# Substitutions in a nanobody designed against a MIP18 family-like domain-containing protein

Target sequence: MDVDSLPGLAGEIVAALKGITDPEIGGNIVDLGLIYDVTVDVGGRALVVMTTTSRGCPAAGFLQQAVQAAVEAVDGVNAAVVELTYIPHWTPDLIRSGVFPATVRH

Starting nanobody (VHH): QVQLVETGGGLVQAGGSLRLSCAASGNVYNINLMGWYRQAPGKQRELVAAINNKLRAAYADSVQGRFTISRDNAKNAVYLQMNSLTPEDTAVYFCNANQRSRYDRYKYYDYWGQGTQVTVSS

The two are predicted to dock like this:
């Protein structure tokens, strides 16, 4: 799941999502590994599959809304669906190099 | 290069209201998302509300129904109307904007204001 390598409109969506900070541990949600996948069909309909650092995250709904708003702002996106999943569960091993200080509490 | 300037912070009693404003100036183009973050002492900076260039808004659960974000695309300005304030809303509030590069389709620039203090007394 290396979303930084996605081409085309999906790659542009990933770049836009780097502007969203995770409220639990700080850092952007892409570099924290919270974005599992991004796909866009020929009609410009986007699907983002995402997670949170813990299943009971009180900010999960708000992050989902923020991701929705960021994706919809990208030129060429006509509709967006943001799916929240915990399969697989997020682990700190998904954090990209140089993004998060070593003070992880999850 | 974009500069963001916040205004409207201050001291208010619980139950009161404040309106924050933030204007973008400089080389302003392709501002896809604008928003407000806040940081209380000893806490991480958190997203409070965001609004995209198509005026779709998102809110943190703790402010839903009390705060309203709005955006003027012609002025490149974002506003946060904060009603029913409680001491838990005390924080420095930062304006944020994400600008898409005109030279690299995979690059966004992230801009922050200096912050404005909001203090809610009981």
């Amino acid at each position: 799941m290396d979303v930084d390598s996605l081409p085309g409109l999906a790659g542009e969506i990933v770049a836009a999502l780097k502007g969203i900070t995770d409220p639990e541990i700080g850092g952007n949600i892409v570099d924290l590994g919270l974005i599992y996948d991004v796909t866009v069909d020929v009609g410009g309909r986007a699907l983002v599959v995402m997670t949170t650092t813990s299943r009971g995250c009180p900010a999960a709904g708000f992050l989902q809304q923020a991701v929705q708003a960021a994706v919809e702002a990208v030129d060429g996106v006509n509709a967006a669906v943001v799916e929240l999943t915990y399969i697989p569960h997020w682990t700190p091993d998904l954090i990209r190099s140089g993004v998060f200080p070593a003070t992880v509490r999850h | 290069q974009v500069q963001l300037v916040e205004t409207g912070g201050g001291l208010v009693q619980a139950g009161g209201s404040l309106r924050l404003s933030c204007a973008a100036s400089g080389n302003v183009y392709n501002i896809n998302l604008m928003g407000w973050y806040r940081q209380a002492p000893g806490k991480q900076r958190e997203l409070v509300a965001a609004i995209n260039n198509k005026l779709r808004a998102a809110y943190a659960d703790s402010v839903q129904g009390r705060f309203t974000i709005s955006r003027d695309n012609a002025k490149n300005a974002v506003y946060l109307q904060m009603n029913s304030l409680t001491p838990e809303d005390t924080a420095v509030y930062f304006c944020n904007a994400n600008q898409r590069s005109r030279y690299d389709r995979y690059k966004y620039y992230d801009y922050w204001g200096q912050g404005t203090q909001v203090t809610v007394s009981s």

The site comprises two helical stretches of the target, L9 to G19 and F62 to A73, and adjoining loops. It offers small alanine and glycine surfaces, the ring of F62, and the acidic E12, E72 and D75. Numbering is sequential along each chain rather than by an antibody scheme.

All structures and binding effects here come from computation, not experiment. Each variant is made from and compared with the baseline, the best design so far. Substituted residues always belong to the binder.

## N52M

N52, in CDR2, hydrogen-bonds to the backbone of target A69 and rests against A69 and A73. N52M is predicted to produce much looser binding than the baseline. No reliable complex is obtained, perhaps because methionine is longer and cannot donate that hydrogen bond.

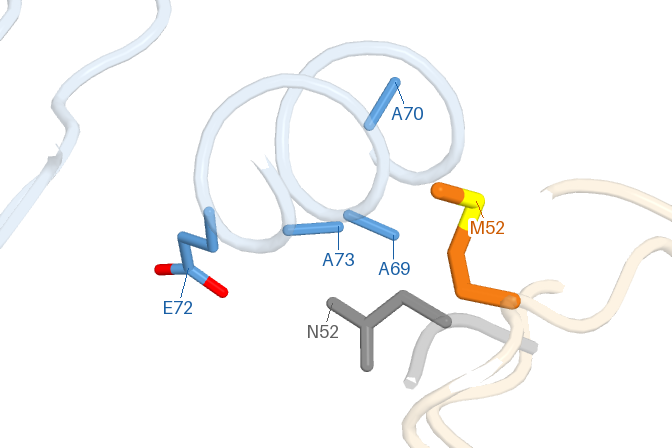
N52M near target A69, A70, E72 and A73, with the old side chain gray, the new one orange and target residues blue. Throughout, dashed lines are the polar contacts of just the one model drawn; the text follows the consensus of the predictions, so the two can differ.

## N52Q and Y108R

N52 is replaced along with Y108, a CDR3 residue lying over target A15 and A16. The variant is expected to bind far less tightly than the baseline, and its placement is uncertain. Glutamine may hold its amide too far out, or arginine may suit the nonpolar alanines poorly.

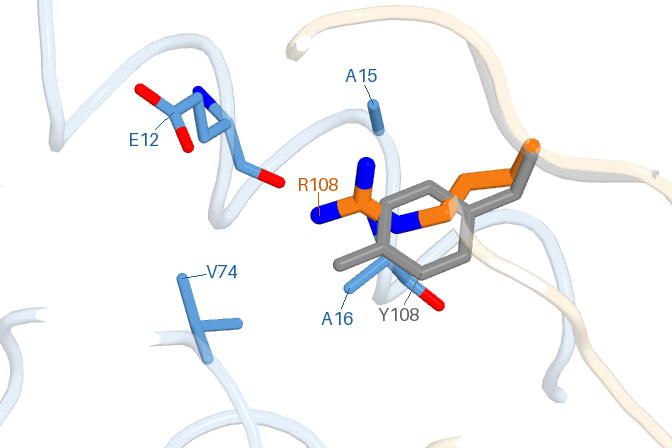
Y108R near target E12, A15 and A16, overlaid on the baseline pose.

## R100D and Y106G

In CDR3, R100 forms a salt bridge with target D75, while Y106 covers G11 and E12 and hydrogen-bonds to the G8 backbone. With both substitutions, predicted binding is severely compromised. No dependable pose emerges. Aspartate could repel the acidic surface and glycine removes the ring, but these effects cannot be separated.

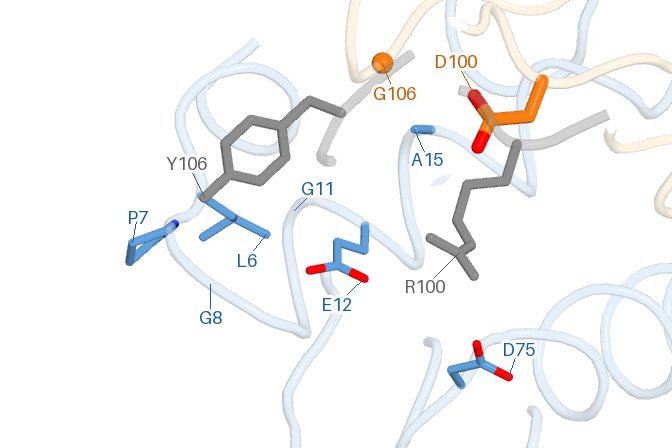
Y106G and R100D with target G8, G11, E12 and D75.

## R56N and Y59Q

In CDR2, R56 makes a salt bridge with target E72, and Y59 only grazes F62 and Q65. The pair produces predicted binding about equivalent to the baseline, which is retained.

N56 hydrogen-bonds to E72, and Q59 stays peripheral. Binder Y37 and A58 gain contact with target T21 and F62, respectively, while binder N53 leaves A73. A neutral polar partner apparently suffices for E72 here.

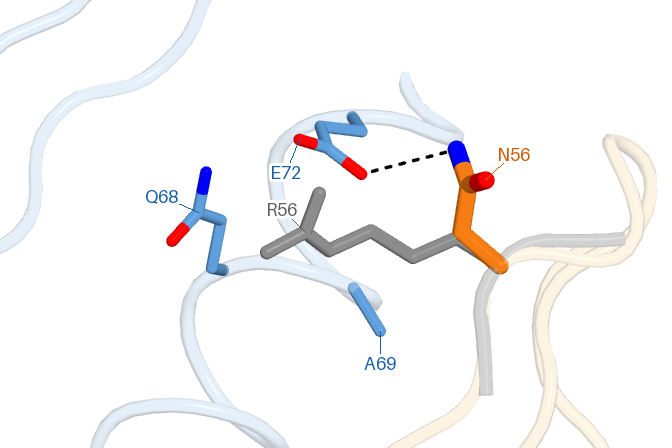
R56N beside target Q68, A69 and E72.

## Y59F, N98A and Y108A

Y59 skims target F62 and Q65, N98 in CDR3 skims G19, and Y108 covers A15 and A16. This variant is expected to bind much less tightly than the baseline. The model cannot place it reliably, and the old contacts do not identify the responsible substitution.

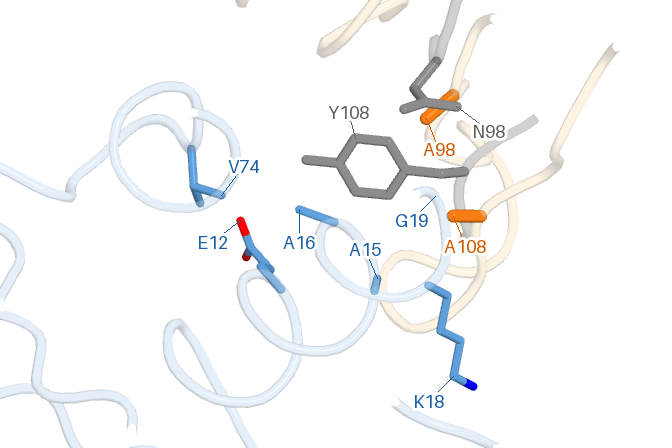
Y108A and N98A near target A15, A16 and G19.

## A58Q, N96Y and N98T

A58, in CDR2, sits against target Q65 and A66. N96, in CDR3, has no consistent partner, and N98 brushes G19. These substitutions would probably compromise modelled binding severely. With no trustworthy pose, crowding of the helix by glutamine is only one possible cause.

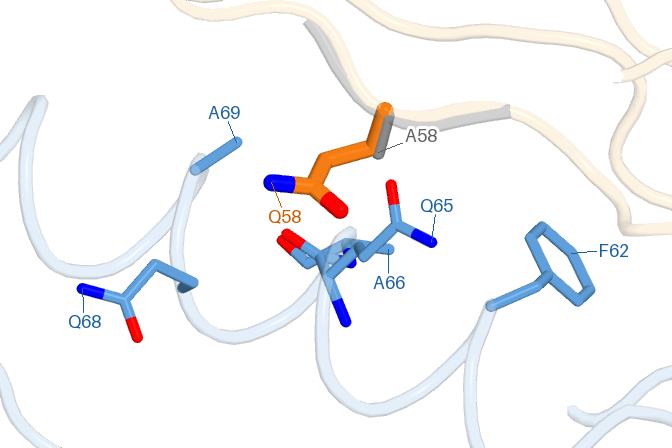
A58Q near target F62, Q65 and A66, overlaid on the baseline pose.

## N32L

N32, in CDR1, touches target A73 and hydrogen-bonds to its backbone. N32L produces far looser predicted binding than the baseline, with no well-defined complex. Leucine cannot make that bond, and in this background nothing appears to compensate.

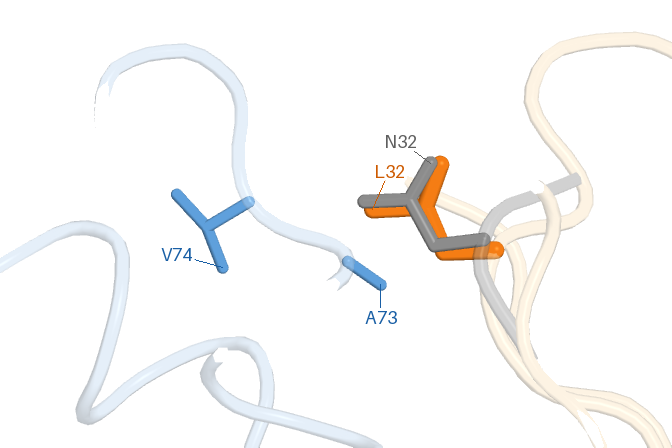
N32L beside target A73 and V74.

## N52V, K107M and Y108L

N52 bonds to the target A69 backbone, K107 in CDR3 brushes A15, and Y108 covers A15 and A16. The variant is expected to bind much less tightly than the baseline. Its pose is unresolved. Loss of the N52 amide is a plausible cause, although the other substitutions may contribute.

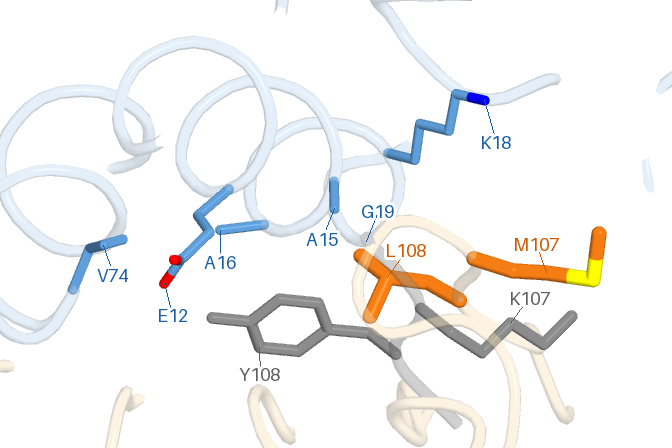
Y108L and K107M near target E12, A15 and A16.

## N52H, A58F and N98Y

N52 meets target A69 and A73, A58 meets Q65 and A66, and N98 lightly touches G19. With rings at these positions, predicted binding is heavily compromised. No credible pose results, possibly because the added bulk keeps the binder off the helices.

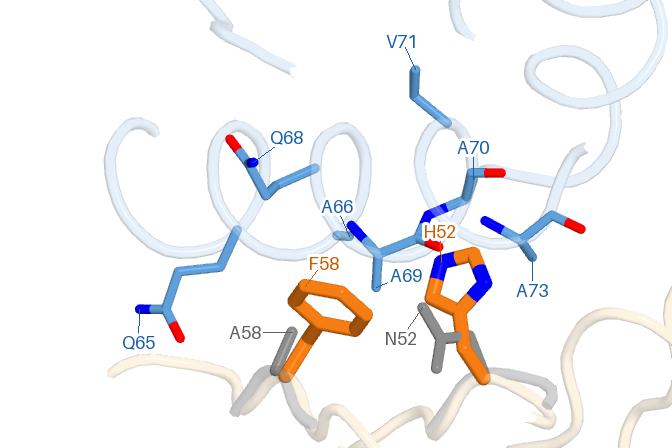
N52H and A58F near target Q65, A66, A69 and A73, overlaid on the baseline pose.

## N32L, Y59F and Y108A

N32 bonds to the target A73 backbone, Y59 grazes F62 and Q65, and Y108 covers A15 and A16. Together, the substitutions produce tighter predicted binding, and this variant becomes the baseline.

L32 spans A16 and A73, A108 still touches A15, and F59 remains marginal. Binder N53 now hydrogen-bonds to the A73 backbone, and binder Y37 contacts target T21 and bonds to its backbone. Binder R100 loses D75, and Y106 loses E12.

Each substitution has already appeared in an unfavorable variant, so context matters. Shrinking residue 108 may let leucine reach A16 while N53 takes over the backbone bond.

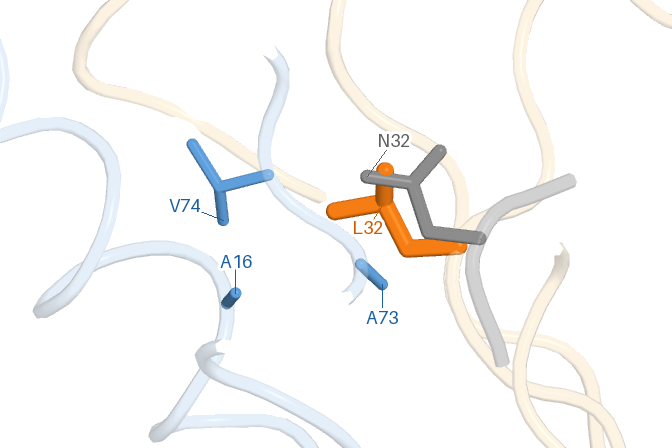
N32L with target A16, A73 and V74.

## A58I and N98R

A58 now rests against target F62 and Q65, and N98 skims A16 and G19. The variant is expected to bind far less tightly than the baseline and has no reliable pose. Either larger side chain might obstruct a close approach.

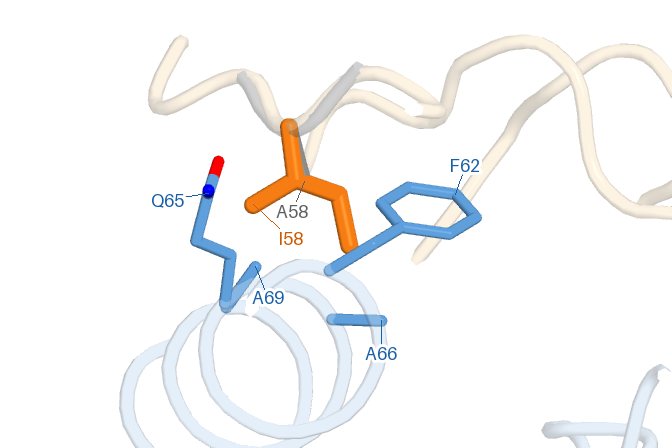
A58I near target F62, Q65 and A66, overlaid on the baseline pose.

## R105Y and A108Y

R105, in CDR3, lies along target G8 and E12 and forms a salt bridge with E12. A108 touches A15. With tyrosine at both positions, modelled binding suffers greatly, and placement is uncertain. The charge pair may be missed, or the restored ring at 108 may crowd binder L32.

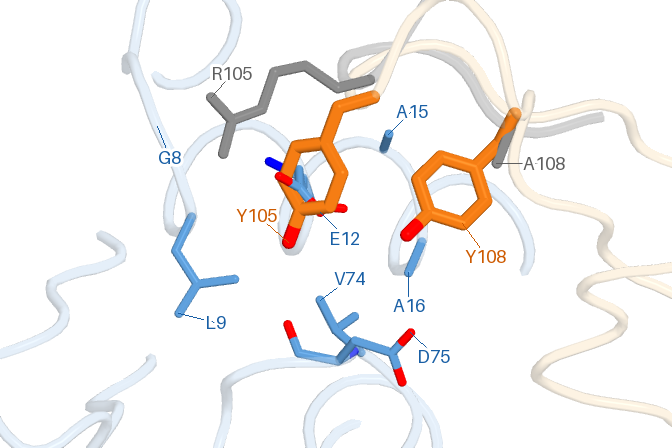
R105Y and A108Y near target G8, E12, A15 and A16, overlaid on the baseline pose.

## L33M

L33, in CDR1, contacts target A69. L33M is predicted to produce tighter binding and is carried into the baseline. Methionine keeps A69 and also reaches A70, suggesting that a flexible, unbranched chain fits this shallow nonpolar surface better.

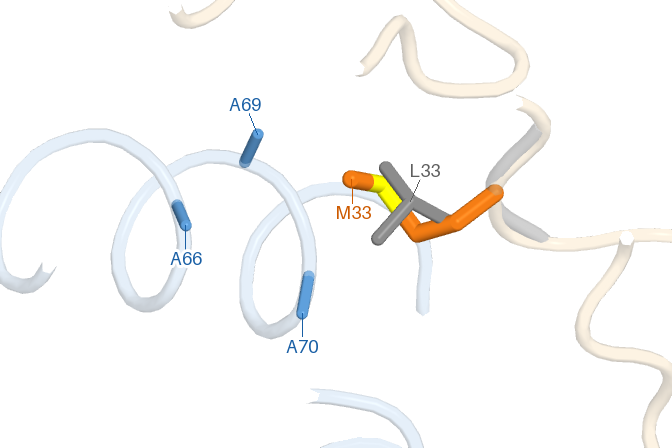
L33M against target A66, A69 and A70.

## K107Q

K107 has only a glancing contact with target A15. The K107Q variant is expected to bind about as well as the baseline, which keeps lysine. Glutamine is equally peripheral, so the charge probably contributes little.

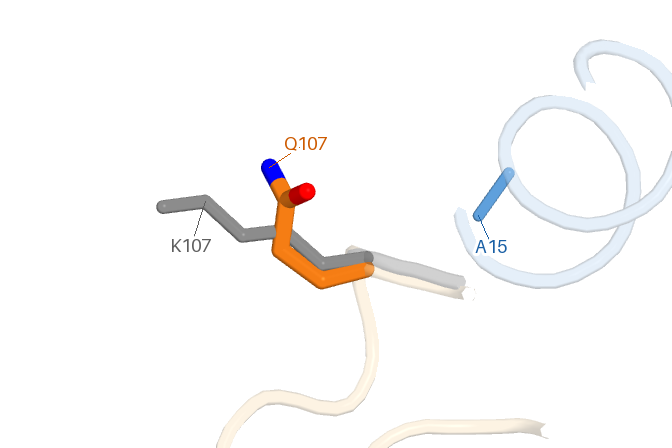
K107Q near target A15.

## Y106I

Y106 now covers target P7, G8 and G11 and hydrogen-bonds to the G8 backbone. With Y106I, predicted binding is strongly compromised.

Isoleucine touches G11 and E12 but loses P7 and G8, and binder R105 also leaves G8. New contacts from binder Y37, Q44 and N52 to target G19, I25 and A73, respectively, do not compensate. A flat ring with a hydrogen-bonding hydroxyl seems better suited to this glycine-rich patch.

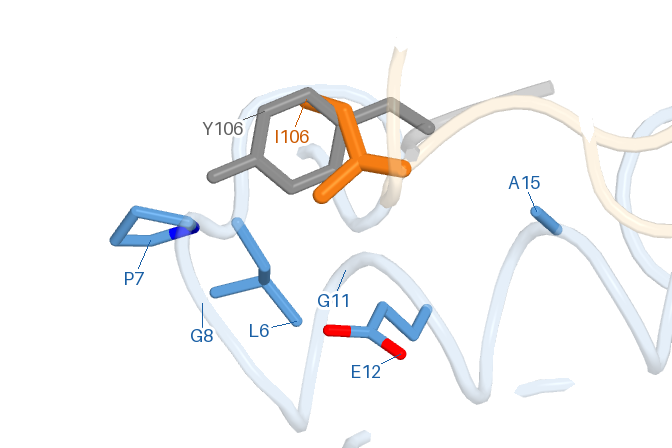
Y106I with target P7, G8, G11 and E12.

## L55G and F59V

In CDR2, L55 has no persistent target contact, and F59 brushes target F62 and Q65. The pair produces tighter predicted binding and becomes the baseline. Neither position gains a partner, but binder N52 regains contact with A73. The benefit may be indirect, through loop shape, and cannot be assigned to either substitution.

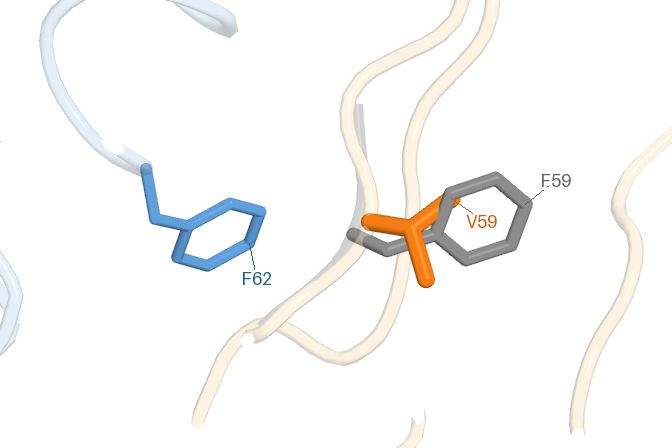
F59V near target F62.

## R56N, R100E and R105Q

R56 contacts target A69 and pairs with E72, while R100 and R105 both now form salt bridges with E12. The variant is expected to bind much less tightly than the baseline.

The binder adopts a different pose, with N56 grazing target P58, E100 pairing with target R55, and Q105 making a backbone hydrogen bond to that arginine. Since R56N was tolerated in an earlier background, losing the positive charges at E12 is the likelier cause.

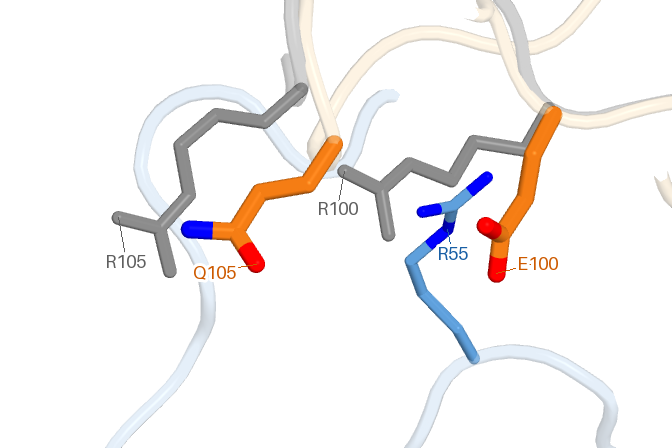
R105Q and R100E near target R55, with the old binder overlaid on the new pose.

## N98Y and R105T

N98 skims target A16 and G19, and R105 contacts G8 and pairs with E12. These substitutions would probably compromise modelled binding severely. No reliable complex is found, and either added bulk at 98 or the lost salt bridge could be responsible.

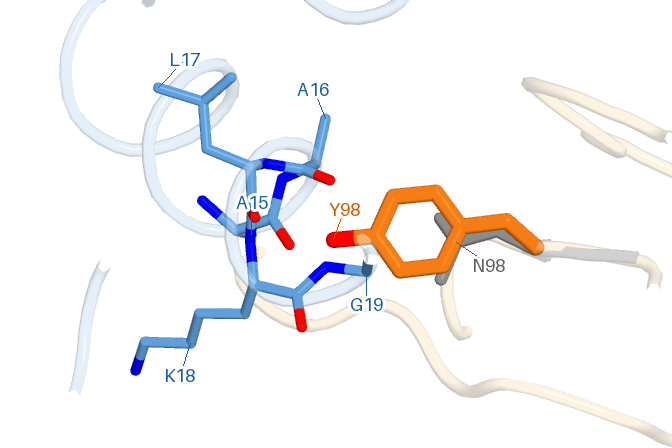
N98Y near target A15, A16 and G19, overlaid on the baseline pose.

## The final design and what the target favors

The best design carries N32L, L33M, L55G, Y59V and Y108A. Its interface is modelled with confidence, and it is predicted to bind far more tightly than the starting nanobody.

Final sequence: QVQLVETGGGLVQAGGSLRLSCAASGNVYNILMMGWYRQAPGKQRELVAAINNKGRAAVADSVQGRFTISRDNAKNAVYLQMNSLTPEDTAVYFCNANQRSRYDRYKAYDYWGQGTQVTVSS

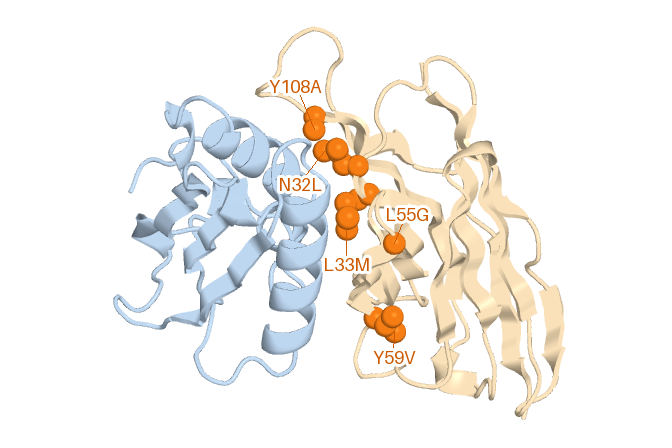
The final complex, with the target pale blue, the binder pale orange and side chains that differ from the start as orange spheres.

Along the target's F62 to A73 helix, the predictions favor close nonpolar packing combined with backbone hydrogen bonds. Binder M33 covers A69 and A70, L32 meets A73, and L47, A58 and A60 gather around F62. Binder N52, N53 and K54 bond to the backbones of A69, A73 and E72, respectively. Target E72 also takes a charged or polar partner at binder position 56.

On the other stretch, the predictions favor binder arginines at 100 and 105 facing target E12, and tyrosine at 106 over P7, G8 and G11. Binder positions 59 and 107 are peripheral and more permissive.

They argue against replacing binder N52 or Y106, and against introducing L32 without its accompanying substitutions. Enlarging A58, changing N98 and removing the CDR3 arginines also appear unfavorable, although these were tested only in combinations.